The target is a CBM-cenC domain-containing protein from Bacillaceae, possibly a single domain of it.

Target sequence: MANINRVRNGGFEQSNPNATDSLAPFWIGTGTTEGDDDQLLGNINGDIDAGEFIAQALLPLQVGETYEFKAAITFSDDATSGTIDVSITGSPTRSFQAVNIISTDEYAFYSFTFVATEANAALAIANNSNGDIDIDVVSIKLA

Starting nanobody (VHH), numbered sequentially along the chain: QVQLQESGGGLVQAGGSLRLSCAASGNKFILAVMGWYRQAPGKEREFVAAILNSGTTYYADSVKGRFTISRDNAKNTVYLQMNSLKPEDTAVYYCASLDYGYWGQGTQVTVSS

The two are predicted to dock like this:
Amino acid sequence: MANINRVRNGGFEQSNPNATDSLAPFWIGTGTTEGDDDQLLGNINGDIDAGEFIAQALLPLQVGETYEFKAAITFSDDATSGTIDVSITGSPTRSFQAVNIISTDEYAFYSFTFVATEANAALAIANNSNGDIDIDVVSIKLA
Amino acid sequence: QVQLQESGGGLVQAGGSLRLSCAASGNKFILAVMGWYRQAPGKEREFVAAILNSGTTYYADSVKGRFTISRDNAKNTVYLQMNSLKPEDTAVYYCASLDYGYWGQGTQVTVSS
């Protein structure tokens, strides 16, 4: 049985960076997508500037099961303070400290596990740091 | 079918308040992520506020401290309380169910100086 990603359009490859709503489909927020040479996988990545966010409604989770959130993240410029906050319905918000996120030409992966408490959950990723991030390959799969 | 019905728009003087409502019907997956956007003439649509079914809220910087998004799950309704309105808040306000990209018809808010 394939371990299905509950994040829709997690690699941003369904998005159109040239559209007015460059996050669509499935993603919403104040962030955008871009199609330059800095993508980890495919041709498109997410772009969440300081103070911005993206969010989506997840594919249904199996209540009581353990999932891993995982995303590739890099800062497009150095950050000295703040966090990248990940919220999933029914779970405590998890934070990655901005000073611990790689700010080179390459992405690194950041992850945590959680136990699903709601079948109909929302995912939000908020940039509460003072730097701008690029994000790609966002997944939530059974651990 | 998903239906979003907006109400509460109108004409108000600067410094006044309005409360927008968005009643949602149909697929309950719509309620995971609900939001408000606005579009002024000649400008691109911009994000205003969002509320997740976790209760978490997000606001554009231009409205923080003045606008409050909330939801009443028993009524399948999302609200936008807009206080201390400014002429630059004049726009058509759209409610959205963000799971499927469904948008309401919009409600006009006009703030006179």
């Amino acid at each position: 049985m394939a371990n299905i990603n509950r994040v829709r359009n997690g690699g941003f490859e369904q998005s159109n960076p040239n559209a007015t709503d460059s996050l669509a489909p499935f993603w919403i927020g104040t962030g955008t997508t871009e199609g330059d040479d800095d993508q980890l996988l495919g041709n498109i990545n997410g772009d969440i500037d300081a103070g911005e966010f993206i969010a989506q409604a997840l594919l249904p989770l199996q209540v009581g099961e353990t999932y891993e959130f995982k995303a590739a993240i890099t800062f497009s410029d150095d950050a000295t303070s703040g966090t990248i906050d990940v919220s999933i319905t029914g779970s405590p918000t998890r934070s990655f400290q901005a000073v611990n996120i790689i700010s080179t030409d390459e992405y690194a992966f950041y992850s945590f596990t959680f136990v699903a408490t709601e079948a109909n959950a929302a995912l939000a990723i908020a940039n509460n740091s003072n730097g701008d991030i690029d994000i790609d390959v966002v997944s939530i799969k059974l651990a | 079918q998903v239906q979003l019905q907006e109400s509460g728009g109108g004409l108000v003087q600067a410094g006044g308040s309005l409360r927008l409502s968005c009643a949602a019907s149909g697929n309950k997956f719509i309620l995971a992520v609900m939001g408000w956007y606005r579009q002024a003439p000649g400008k691109e649509r911009e994000f205003v506020a969002a509320i997740l079914n976790s209760g978490t809220t997000y606001y554009a910087d231009s409205v923080k401290g003045r606008f409050t998004i909330s939801r009443d799950n028993a009524k399948n309704t999302v609200y936008l309380q807009m206080n201390s309105l400014k002429p630059e808040d004049t726009a058509v306000y759209y409610c959205a169910s963000l799971d499927y990209g469904y948008w309401g018809q919009g409600t006009q808010v006009t703030v006179s100086s």

All structures and effects described here come from a prediction model and its scoring of the interface, not from measurement.

## Round 1: A50D

A50D, in the binder's CDR2, is expected to hurt badly. The original alanine makes no consistent contact with the target, yet with aspartate there the model cannot place the nanobody reliably. One possible reason is that a charged group is costly near the nonpolar target residues I28 and F53. The starting sequence remains the working design.

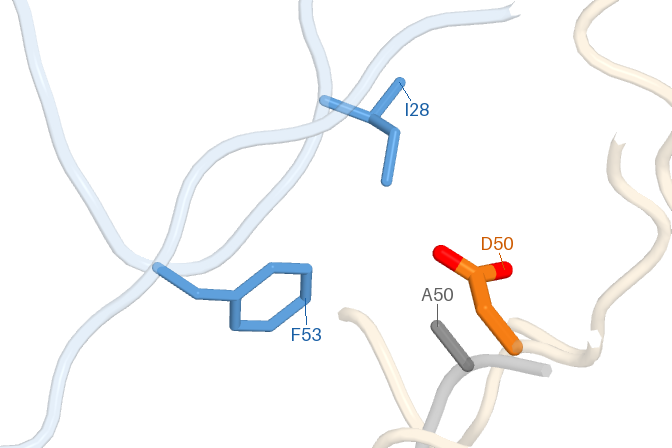
A50D near target I28 and F53, with the old side chain in gray, the new one in orange and target residues in blue. Here and below, any dashes link polar atoms that lie close in one sampled model; the text goes by what most predictions agree on, which may be fewer bonds.

## Round 2: L52N

The calculation strongly disfavors L52N, also in CDR2. The leucine rests against target A122, whereas the asparagine variant has no dependable binding mode. An alanine side chain offers an amide nothing to hydrogen-bond with, so this spot probably needs a nonpolar partner. L52 stays.

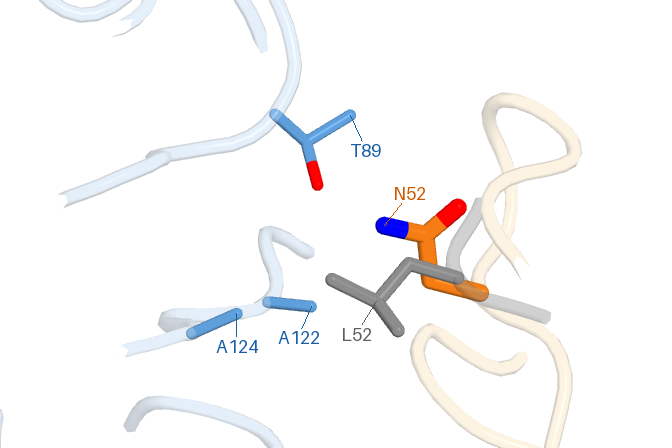
L52N with target T89, A122 and A124.

## Round 3: V33F

V33F is inferior to the working design by the score. The CDR1 valine lies against target I28, Q56 and A57, and with phenylalanine the placement of the binder becomes uncertain. The ring is still hydrophobic, but it may be too bulky or rigid for this space. The mutation is dropped.

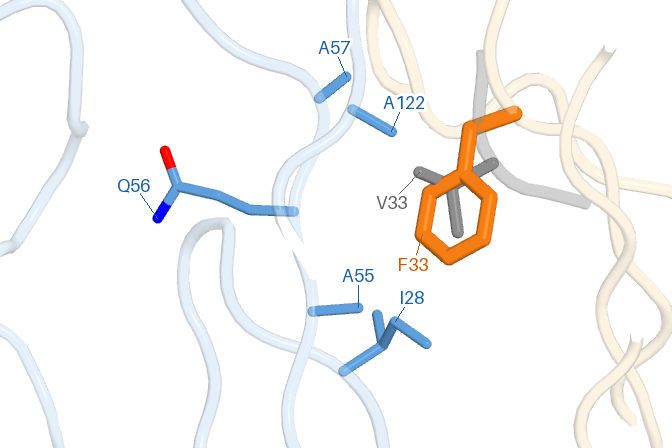
V33F among target I28, A55, Q56, A57 and A122.

## Round 4: D99S

D99S, in CDR3, is expected to help. The aspartate only leans on target A57. Serine touches both F26 and A57 and hydrogen-bonds to their backbones, probably because a small, neutral hydroxyl can approach the main chain more easily than a carboxylate.

Contacts appear elsewhere too. The backbone of binder K28 bonds to target N120, binder F29 meets target A119, and binder Y100 meets target R8. D99S enters the working design.

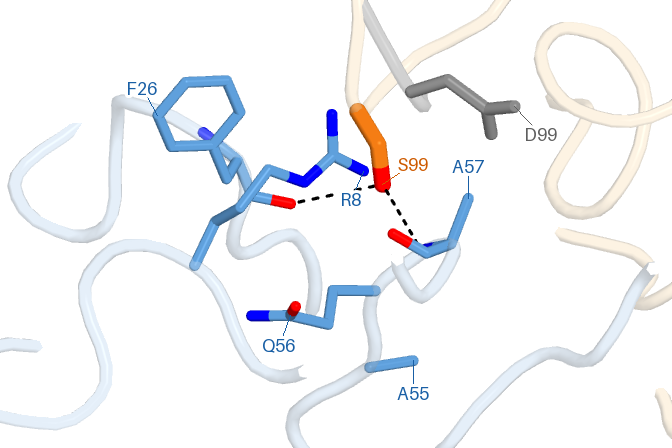
D99S with target R8, F26, A55, Q56 and A57.

## Round 5: L52P/S99N

The pair L52P/S99N is far inferior by the score. It replaces the CDR2 leucine that touches target A122 and the CDR3 serine that bonds to the backbone of target F26 and A57, and no trustworthy complex results. Proline could distort its loop and asparagine could be too large for the serine's niche, but their effects cannot be separated. Neither is kept.

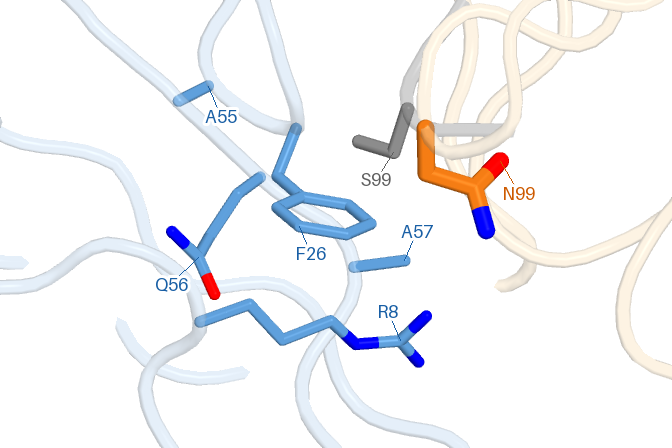
S99N with target R8, F26, A55, Q56 and A57.

## Round 6: N53P/Y58I

Together, the CDR2 mutations N53P/Y58I are heavily disfavored by the calculation. Binder N53 hydrogen-bonds to target T89 and the backbone of N120, while binder Y58 covers target F53 and A124. Proline lacks the amide and isoleucine lacks the ring, and the model no longer settles on a placement. Either loss could be responsible, and the working design is unchanged.

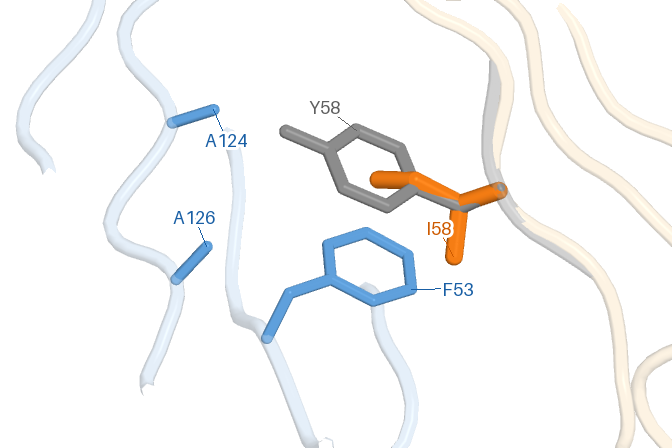
Y58I near target F53, A124 and A126, with the variant laid onto the earlier design's pose.

## Round 7: F29S/V33L

The calculation favors F29S/V33L, both in CDR1. The phenylalanine spans target P60, A119 and N120, of which serine keeps only N120. At binder position 33, leucine retains target I28 and Q56 and trades A57 for A55. Binder L52 now also reaches target A124, while the backbone bond from binder K28 to target N120 and the contact of binder A32 with target A57 disappear.

A flexible aliphatic chain may fill position 33 in a way that the ring in round 3 could not, although the gain cannot be assigned to either mutation alone. Both are carried forward.

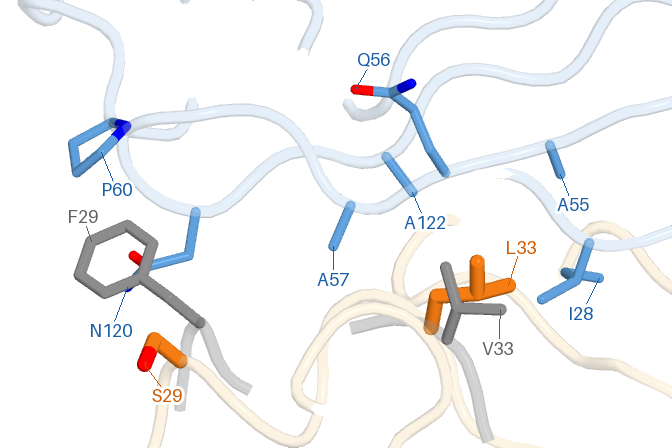
V33L and F29S with target I28, A55, Q56, A57, P60, N120 and A122.

## Round 8: Y100T

Y100T is expected to hurt a great deal. The CDR3 tyrosine lies against target A57, while the shorter threonine makes no lasting contact. Binder S99 also loses its bonds to the backbone of target F26 and A57, and binder L52 loses target A124. The ring therefore seems to steady its neighbor as well as supplying a contact of its own. Y100 is retained.

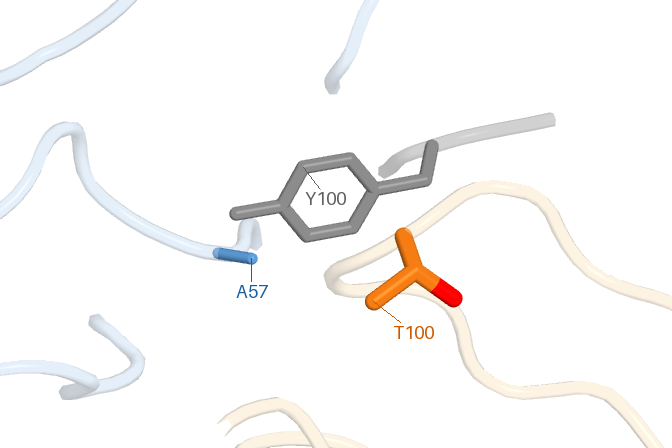
Y100T beside target A57.

## Round 9: I30L

By the score, I30L is superior to the working design. Neither side chain at this CDR1 position touches the target consistently, so the effect is presumably indirect. Binder S29 gains a hydrogen bond to target N120, binder A32 meets target A121, and binder Y100 reaches target F26. Moving the side-chain branch away from the backbone may let the loop settle differently. The working design takes up I30L.

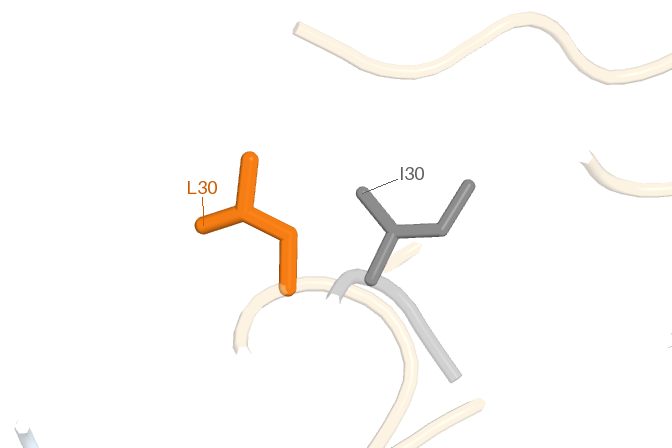
I30L, with no target residue close enough to be drawn.

## Round 10: T56I

T56I, in CDR2, is favored by the calculation. The threonine has no stable contact, and isoleucine just grazes target S87 and T93. Some extra nonpolar surface at the rim may be useful, but such light contact does not explain the result well. The mutation is kept.

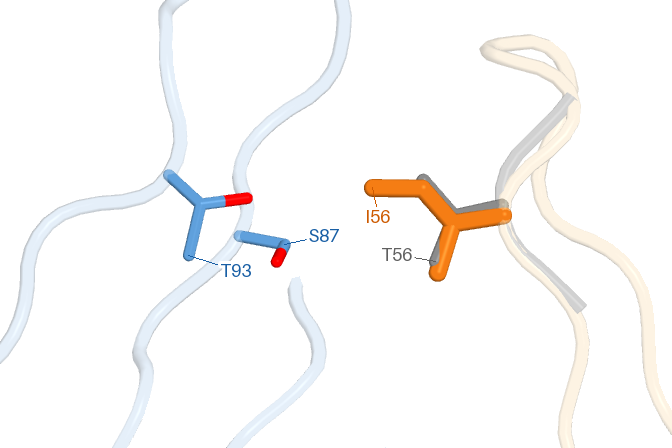
T56I near target S87 and T93.

## Round 11: L52F/N53H

L52F/N53H is expected to hurt severely. Binder L52 sits on target A122 and A124, and binder N53 bonds to target T89 and the backbone of N120. With rings at both of these CDR2 positions, the predicted complex becomes unreliable. Crowding and lost hydrogen bonds are both plausible causes, and the pair does not show which mutation matters more. Both are discarded.

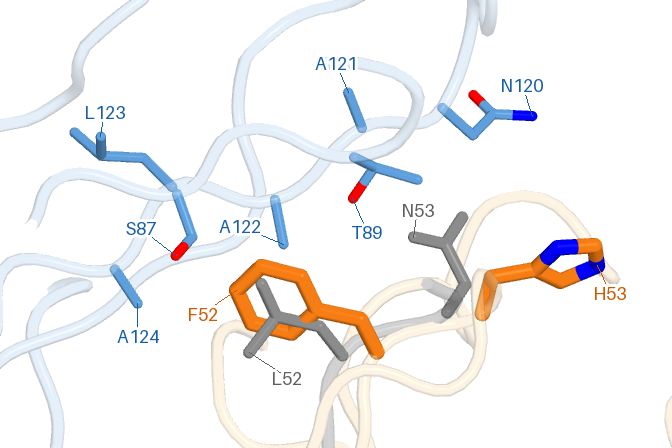
L52F and N53H with target S87, T89 and the stretch from N120 to A124.

## Round 12: Y58W

The score places Y58W far below the working design. Tyrosine contacts target F53, A124 and A126, and tryptophan keeps F53 and A124 but loses A126. Over in CDR1, binder K28 loses its contact with target N120 and binder S29 loses its hydrogen bonds to it. The larger ring may shift the whole nanobody, which suggests that shape matters here beyond being aromatic. Y58 stays.

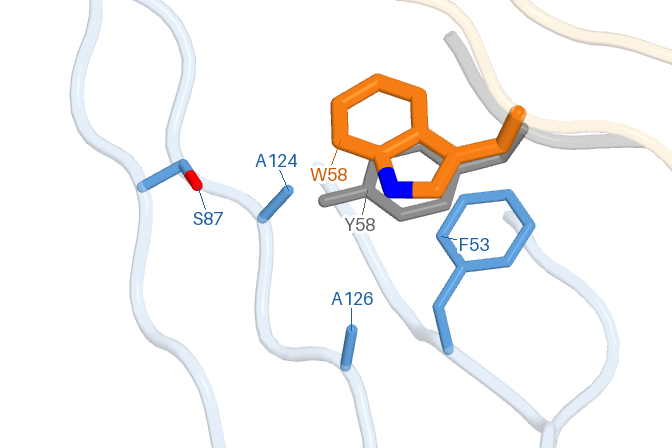
Y58W against target F53, S87, A124 and A126.

## Round 13: Y100L

Y100L is disfavored by the calculation. The tyrosine now touches target F26 and A57, but leucine reaches only F26, and the bond from binder S29 to target N120 is lost. Leucine's nonpolar bulk seems to replace part of what the ring does, which would fit a smaller penalty than threonine incurs in round 8. The working design keeps tyrosine.

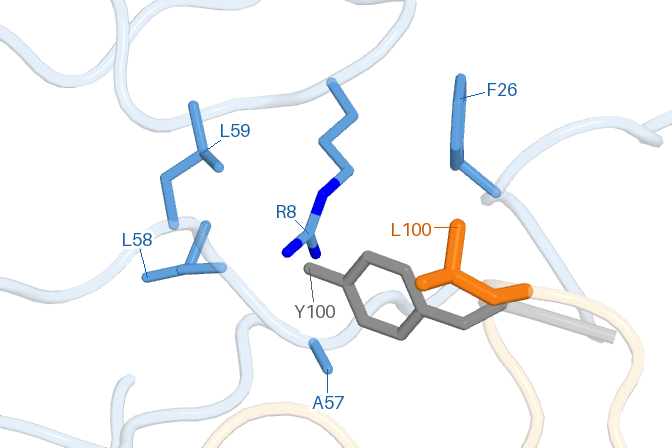
Y100L with target R8, F26, A57, L58 and L59.

## Round 14: M34L/L98G

The combination M34L/L98G is expected to help. Binder position 34, in CDR1, has no regular target contact with either residue. In CDR3, L98 rests on target I28, which glycine scarcely reaches, and binder S99 loses its close packing with target A57 while still bonding to that backbone.

These contacts do not account for the gain. Glycine might relax CDR3, or leucine might improve the nanobody's internal packing, but neither is tested alone. Both join the working design.

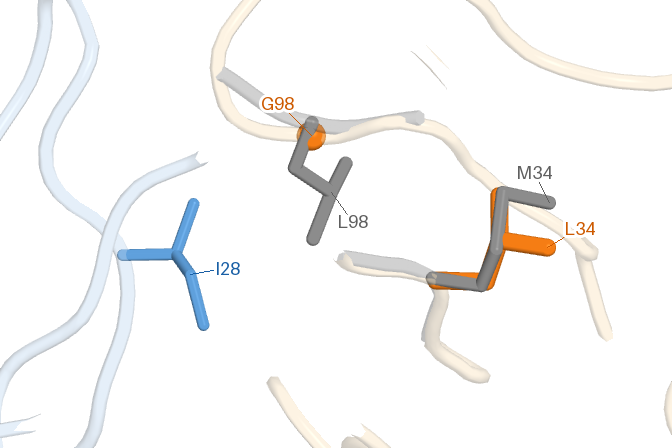
L98G and M34L, with target I28.

## Round 15: S54N

S54N leaves the score essentially unchanged. Serine and asparagine at this CDR2 position both lie against target T89, and the amide adds no hydrogen bond. Either small polar residue appears acceptable, and the working design retains serine.

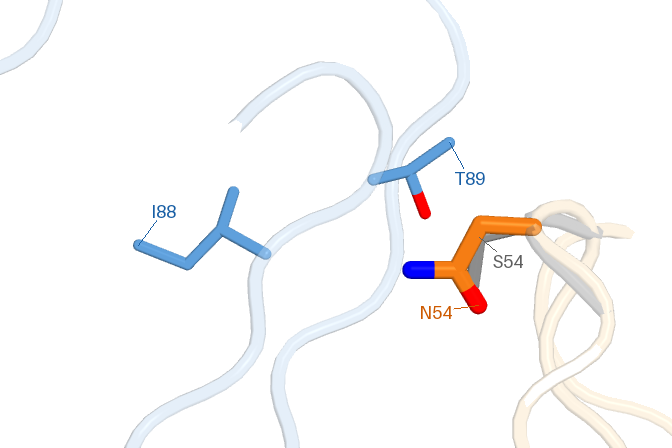
S54N beside target I88 and T89.

## Round 16: S99R

S99R is inferior by the score. Serine hydrogen-bonds to the backbone of target F26 and A57, including a main-chain bond with F26. Arginine still touches F26 but forms none of these bonds, and it brings a positive charge close to target R8.

Binder Y100 loses its contact with target F26 and its bond to the A57 backbone, while binder S29 trades its bond to target N120 for a contact with P60. Size and charge repulsion probably both contribute. S99 remains.

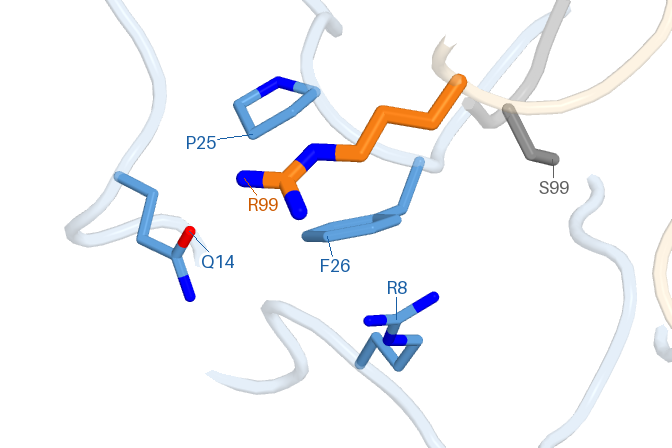
S99R with target R8, Q14, P25 and F26, with the old binder laid onto the new pose.

## Round 17: N53L

The calculation disfavors N53L by a wide margin. Leucine is close to asparagine in size and still touches target T89, but it cannot hydrogen-bond to T89 or the N120 backbone. Binder S54 loses target T89, binder Y58 loses target A126, and binder S29 loses its bond to target N120. A new contact between binder Y100 and target A24 does not compensate.

This single mutation points to the amide as an anchor for CDR2, consistent with the paired changes in rounds 6 and 11. N53 is kept.

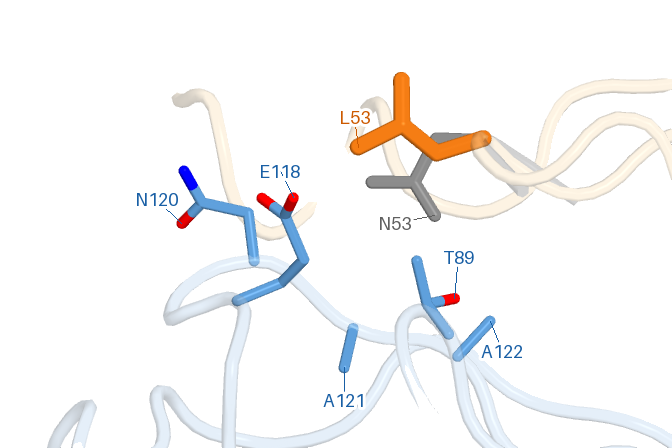
N53L with target T89, E118, N120, A121 and A122.

## Round 18: S29Y

S29Y is expected to make little difference. Serine hydrogen-bonds to target N120, whereas tyrosine lies against P60 and N120 and bonds to N120 through its own backbone. The two arrangements appear interchangeable, so this CDR1 position seems tolerant of size. Serine stays in the working design.

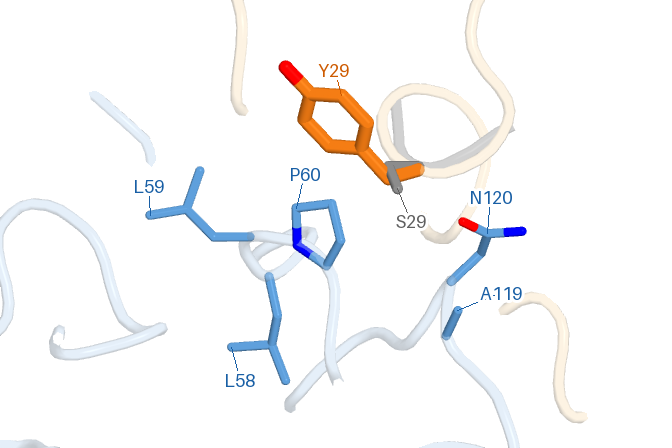
S29Y with target L58, L59, P60, A119 and N120.

## The final design and what the target prefers

The best design overall is the working design from round 14, carrying F29S/I30L/V33L/M34L/T56I/L98G/D99S. It is far superior to the start by the score, and its interface is predicted with confidence.

Final sequence: QVQLQESGGGLVQAGGSLRLSCAASGNKSLLALLGWYRQAPGKEREFVAAILNSGITYYADSVKGRFTISRDNAKNTVYLQMNSLKPEDTAVYYCASGSYGYWGQGTQVTVSS

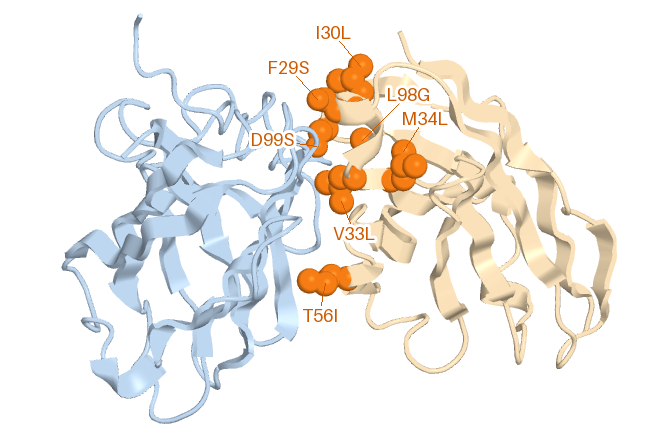
The final complex, with the target in pale blue, the binder in pale orange and the side chains that differ from the start as orange spheres.

The predictions favor closely fitted nonpolar side chains over the target's alanine-rich strands. Binder L52 covers target A122 and A124, binder Y58 covers F53, A124 and A126, and binder L33 lies against I28 and A55 to A57. The framework adds binder F47 on target T30 and F53, and binder E44 on target T20, though neither is varied here.

Hydrogen bonds to the target's loops and exposed backbone appear to hold this surface in place. The calculation prefers an asparagine at binder position 53 for target T89 and N120, and a small, neutral serine at 99 for the backbone of target F26 and A57, with tyrosine at 100 covering the same residues. Binder positions 29 and 54 are more permissive, and leucine at 30 and isoleucine at 56 are favored despite little or no direct contact.

The changes the predictions argue against are charge at binder positions 50 and 99, a polar amide at 52, loss of the amide at 53, oversized rings at 33 and 58, and smaller, nonaromatic residues at 100.